An arginine stands almost at the very start of the target's chain, putting a long, positively charged side chain on a site otherwise made largely of hydrophobic and small polar residues. The target was an archaeal zinc-binding protein, possibly just one domain of it, and its partner was an 81-residue helical minibinder. Nothing was measured at the bench, so every structure and every change in binding is a model's prediction.

Target sequence: MRVGVVICGANAERGMIMERAVELYSKKYFDRVIQFSACTVAPSPVILSMSGVEGKHLVSVNGCRSRCADLILNKNGVEPRMSVVMDDVIDRPLGKCESCTAFVFPDITEEEATRMAEAIGQAVEEASKD

Starting binder: SRAERREYLAVLLKEASREPGNTPERFERTFVRLNEHREEAFRAGDADRYLIATKAINRFASAAAHGGLTLEERDALLRSV

The binder's second and third helices formed most of the interface. Each round made one swap in the binder and compared the variant with the reference, the best design up to that point.

Round 1 tried F31Y in the second helix, where the binder's Phe31 lay against the target's Phe36, Thr40 and Ile47. The predicted consequence was preserved binding, and the starting design remained the reference. Tyrosine kept Thr40 and Ile47 but not Phe36, and the binder's Asn58 lost its hydrogen bond to the backbone of target Ser37. The added hydroxyl found no partner here.

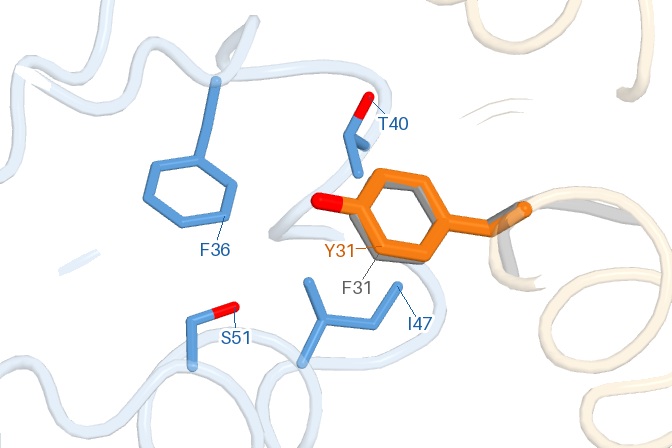
F31Y is shown with the old side chain in gray, the new one in orange, and target Phe36, Thr40, Ile47 and Ser51 in blue. The close-ups each come from a single predicted structure, whose polar contacts are dashed; the discussion ignores those that don't recur across predictions.

E39Q removed the charge from the binder's Glu39, a second-helix residue that formed a salt bridge with the target's Arg2. With this swap, predicted engagement was severely impaired. The variant could not be placed reliably on the target. Glutamine is close to glutamate in size, so the missing charge was the likely cause.

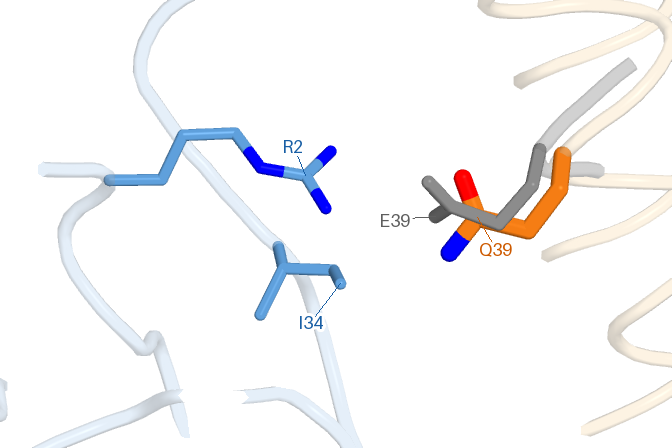
E39Q is shown near target Arg2 and Ile34.

E73L altered the fourth helix, where the binder's Glu73 rested on target Phe103. The variant was predicted to be neither stronger nor weaker than the reference. Although leucine might seem a natural partner for an aromatic ring, it made no lasting contact with the target.

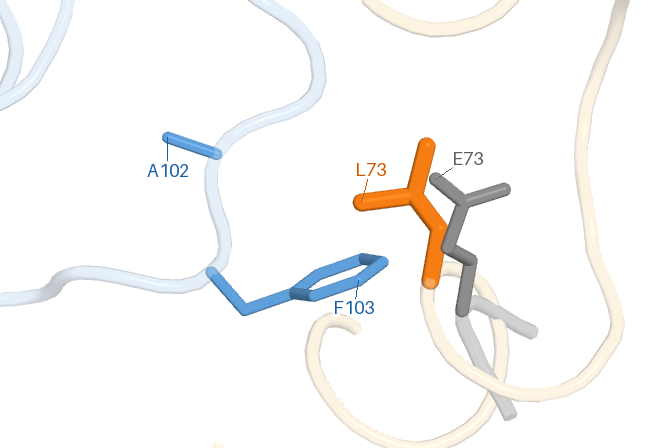
E73L is shown beside target Ala102 and Phe103.

E73V put a shorter, branched side chain at the same position by Phe103. The modelled binder held on about as tightly as the reference. Valine also failed to engage, while the binder's Leu51 and Lys55 gained packing and a salt bridge, respectively, with target Glu23. The Phe103 contact appeared dispensable, and neither swap at this position was kept.

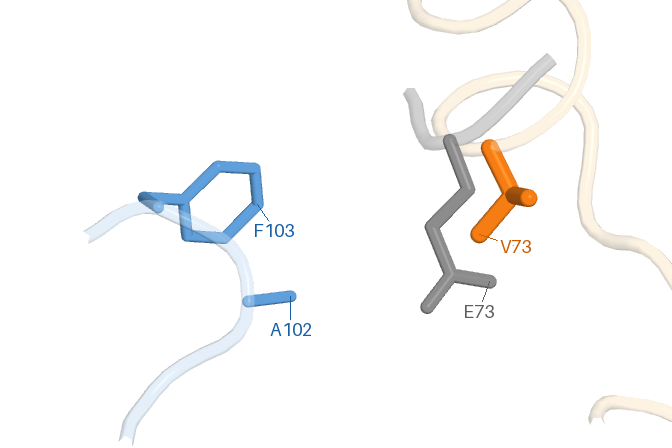
E73V is shown with target Ala102 and Phe103.

E39K reversed the charge of the binder residue paired with target Arg2. Predicted recognition was far poorer, and no dependable binding mode emerged. Lysine may have repelled the arginine, but neutral glutamine had also failed, so losing the salt bridge could explain both results.

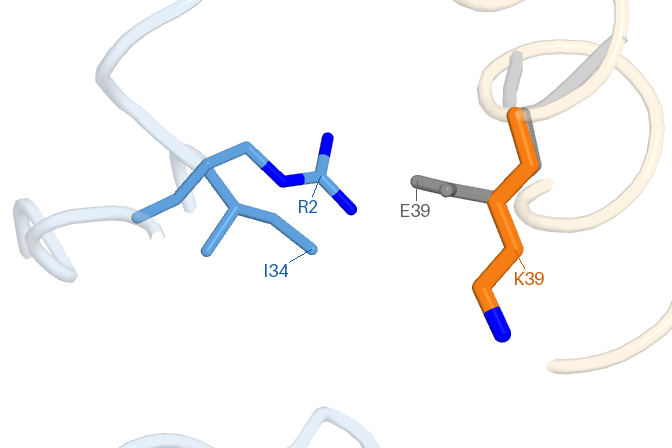
The E39K variant is laid onto the earlier design's pose, near target Arg2 and Ile34.

G45V added a side chain at Gly45, a binder loop residue that only grazed target Phe30. The computed consequence was preserved binding, and the swap was set aside. Valine likewise just brushed the ring, so the extra bulk apparently buried little.

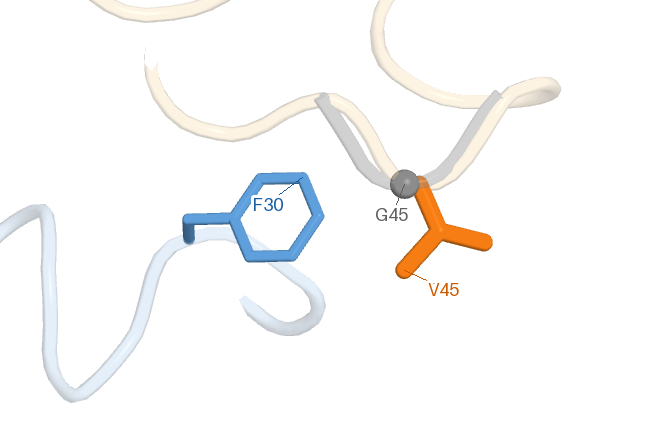
G45V is shown next to target Phe30.

Round 7 brought P24D to the start of the second helix, where the binder's Pro24 lightly touched target Pro43. Engagement was predicted to be impaired, and the variant's placement became uncertain. So faint a contact hardly explains the loss. Proline's rigidity may have helped, or a charge may have been unwelcome there.

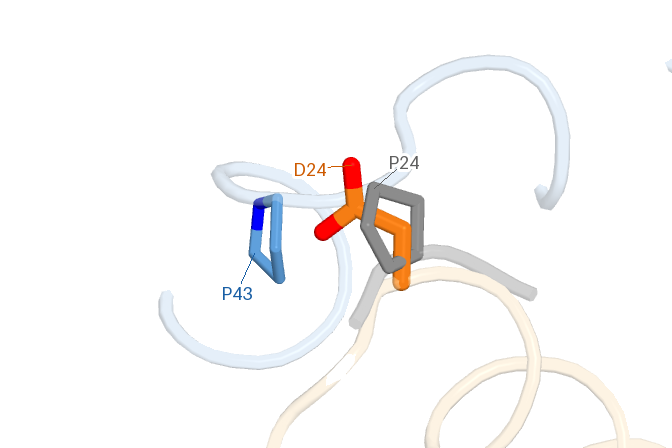
P24D is shown near target Pro43.

L51Y enlarged the binder's Leu51, which sat in the third helix against target Ser26. In the model, this variant was neither the stronger nor the weaker binder and was not retained. Tyrosine lay on target Val22 and Glu23 instead, seemingly trading one contact for others of similar worth.

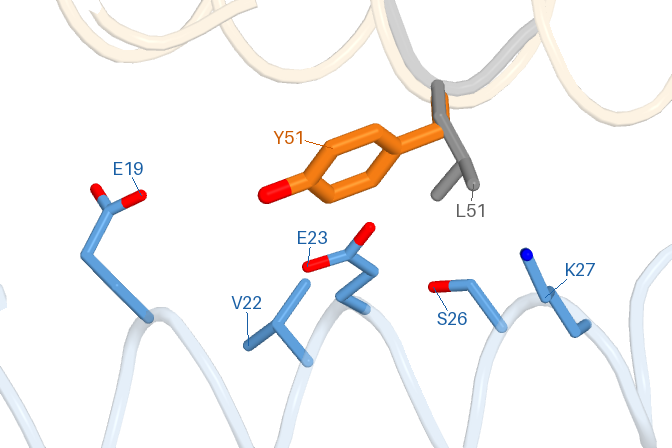
L51Y is shown among target Glu19, Val22, Glu23, Ser26 and Lys27.

F42Y added a hydroxyl to the binder's Phe42, whose ring leaned from the second helix onto target Arg2 and Asp31. The predicted hold was about as tight as before, leaving the reference unchanged. Tyrosine kept the same partners, suggesting that the ring did the work.

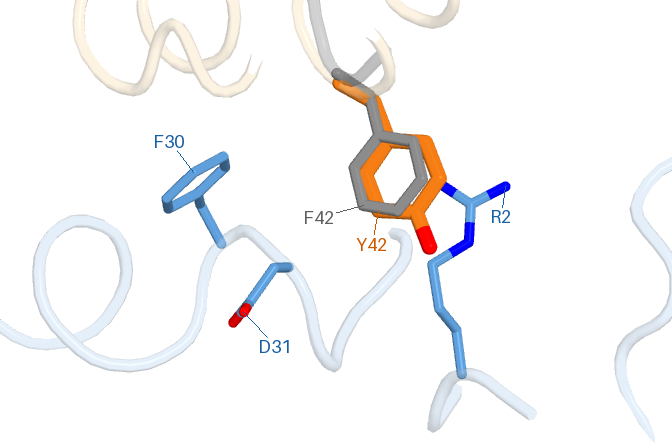
F42Y is shown with target Arg2, Phe30 and Asp31.

A76E placed a charge in the fourth helix, where the binder's Ala76 had no persistent target contact. Computed recognition was intact but no better, so alanine stayed. Glutamate made no stable contact either, as expected for a position outside the interface.

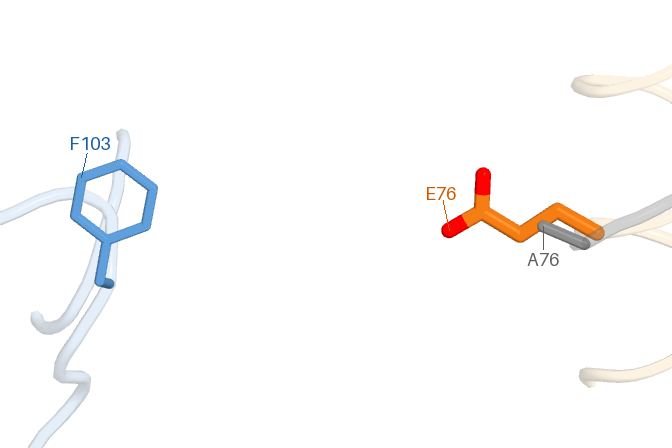
A76E is shown with target Phe103.

E28S shortened the binder's Glu28, which reached from the second helix to lie against target Ser44 and hydrogen-bond with it. The predicted consequence was weakened binding. The model no longer settled on a trustworthy pose. Serine can form hydrogen bonds too, but it probably lacked the reach or the charge needed here.

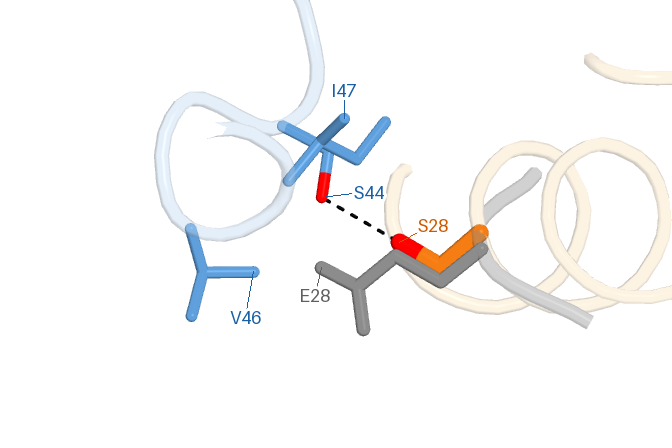
E28S is shown near target Ser44, Val46 and Ile47.

Y50I changed the binder's Tyr50 in the third helix, which rested on target Phe30 and hydrogen-bonded to the backbone of target Val33. Predicted engagement was greatly enhanced, and this variant became the reference. Isoleucine kept the Phe30 contact and gave up the hydrogen bond, while the binder's Arg38 and Phe42 both gained contact with target Ile34. The smaller side chain may have let the second helix settle closer to the target's strand, a fit apparently worth more than the lost bond.

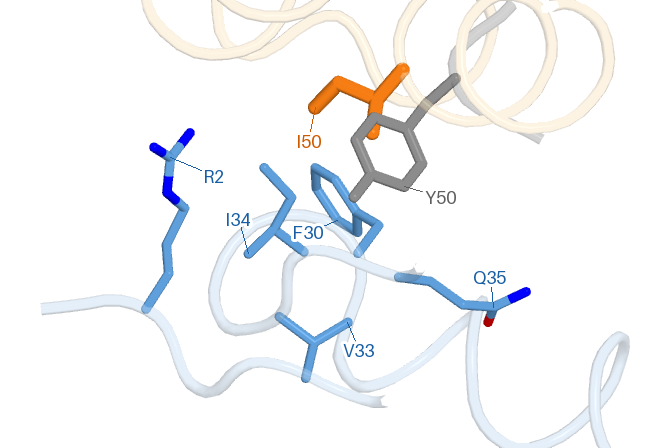
Y50I is shown among target Arg2, Phe30, Val33, Ile34 and Gln35.

F27H was built on this new reference, in which the binder's Phe27, in the second helix, covered target Thr40, Pro43 and Ile47. The variant was predicted to be much the weaker binder. Histidine made no sustained contact, and new interactions from binder Leu51 to target Phe30 and from binder Arg59 to target Glu19 did not compensate. A smaller, more polar ring probably suited this largely nonpolar patch poorly.

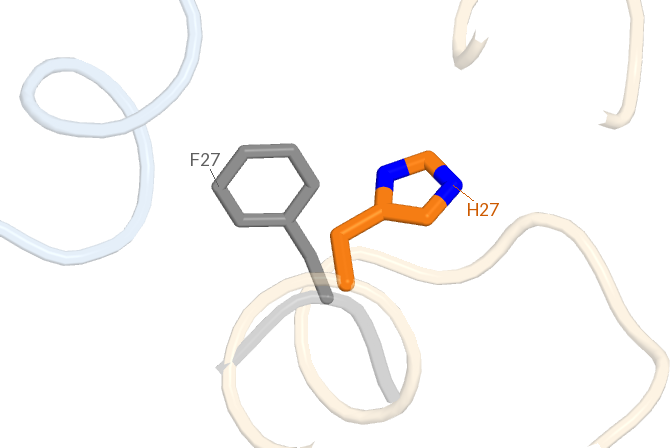
F27H is shown with the old binder laid onto the new pose and no target residue close enough to draw.

F42Q replaced the binder ring that now touched target Arg2, Asp31 and Ile34. Afterward, the modelled binder held on more loosely than the reference. Glutamine hydrogen-bonded to the backbone of Asp31 but lost the packing. Since tyrosine had been tolerated, a broad aromatic face seemed more valuable here than a polar bond.

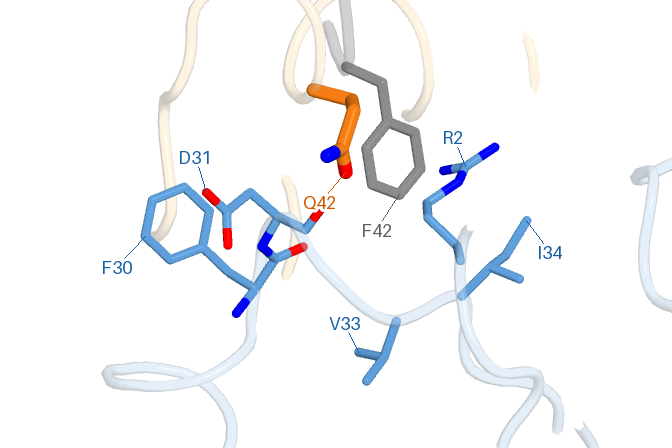
F42Q is shown with target Arg2, Phe30, Asp31, Val33 and Ile34.

A61V enlarged the binder's Ala61, which nestled against target Cys39 and Thr40 from the third helix. Predicted recognition was far poorer, with no convincing arrangement of the complex. There was probably room for a methyl group but not for a branched side chain.

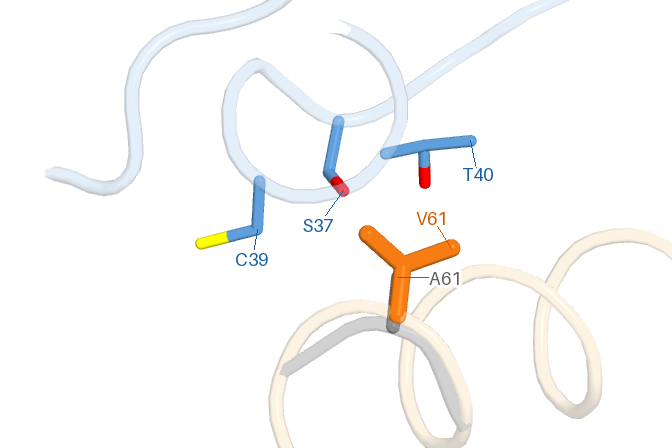
The A61V variant is laid onto the earlier design's pose, beside target Ser37, Cys39 and Thr40.

F27L set an aliphatic side chain in place of the binder ring on target Thr40, Pro43 and Ile47. The computed consequence was weakened binding. Leucine merely skimmed Pro43. The binder's Pro24 gained contact with that proline, but its Glu28 lost the hydrogen bond to Ser44, and its Asn58 and Ala61 no longer lay against Ser37 and Cys39, respectively. Leucine cost less than histidine, suggesting that both hydrophobicity and the phenyl ring's size and shape mattered.

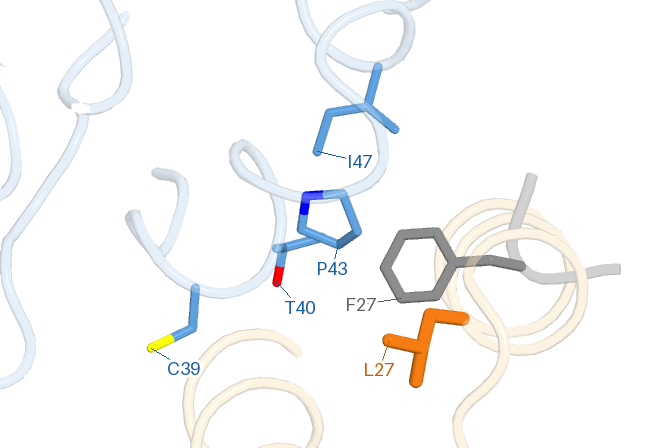
F27L is shown with target Cys39, Thr40, Pro43 and Ile47.

N35Y introduced a large ring in the second helix, where the binder's Asn35 made only glancing contact with target Ile34 and Ser51. Engagement was predicted to be badly impaired, and the variant had no reliable pose. What looked like a gap to fill may have been too narrow for tyrosine.

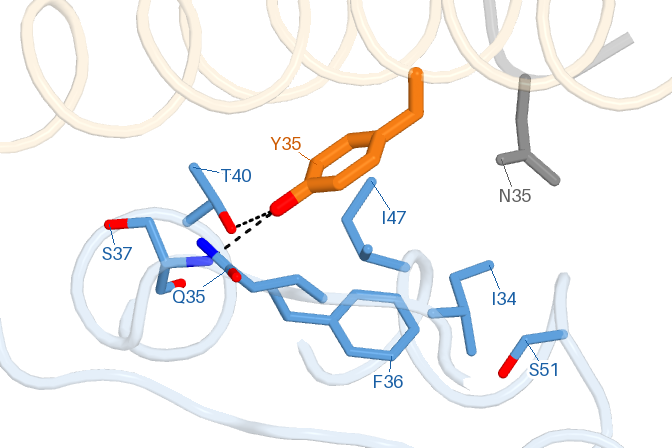
N35Y is shown among target Ile34, Gln35, Phe36, Ser37, Thr40, Ile47 and Ser51.

Round 18 returned to F31Y, now alongside Ile50, with the binder's Phe31 still resting on target Phe36, Thr40 and Ile47. This variant was predicted to be the stronger binder and became the reference. Tyrosine again kept Thr40 and Ile47, but this time it also hydrogen-bonded to target Ser51, and the bond from binder Asn58 to the Ser37 backbone survived. Y50I had perhaps adjusted the fit enough to give the hydroxyl a partner. A swap that was neutral in one background could thus help in another.

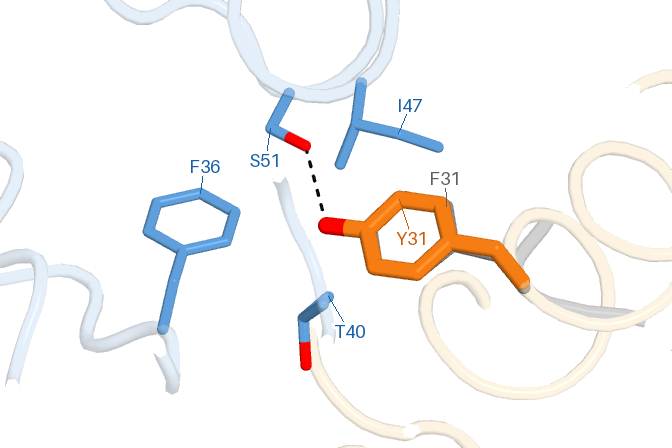
F31Y is shown in the Ile50 background with target Phe36, Thr40, Ile47 and Ser51.

The best design overall carried F31Y+Y50I. Its interface was modelled with confidence, and it was predicted to bind far better than the starting design.

Final binder: SRAERREYLAVLLKEASREPGNTPERFERTYVRLNEHREEAFRAGDADRILIATKAINRFASAAAHGGLTLEERDALLRSV

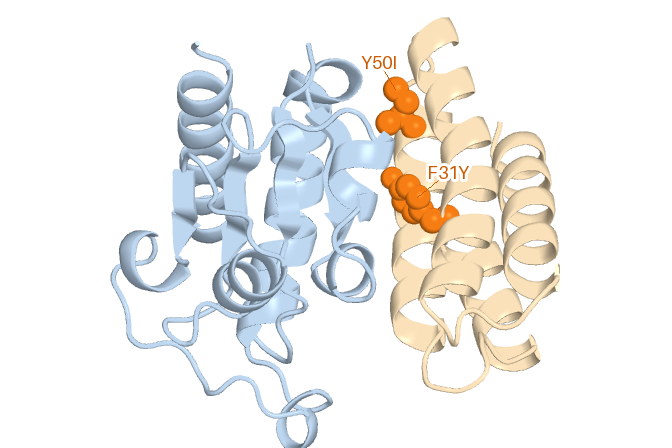
The final complex is shown with the target in pale blue, the binder in pale orange, and the F31Y+Y50I side chains as orange spheres.

Against this target, the predictions favored a binder whose second helix supplied Phe27 for the target's Thr40, Pro43 and Ile47 patch, Glu28 to reach Ser44, a negative charge at position 39 for Arg2, and an aromatic ring at position 42 over Arg2, Asp31 and Ile34. In the binder's third helix, they favored isoleucine over tyrosine at position 50, against target Phe30, and a small alanine at 61, against target Cys39 and Thr40. With Ile50 present, tyrosine was preferred at binder position 31, where it bonded to target Ser51. The binder's Arg38 and Asn58 also bonded to the target's backbone, though neither was varied.

The swaps tried at binder positions 45, 51, 73 and 76 made little predicted difference. The changes to avoid, according to the predictions, were removing the charge at 39, giving up the six-membered rings at 27 or 42, shortening Glu28, putting aspartate in place of Pro24, and adding bulk at 35 or 61.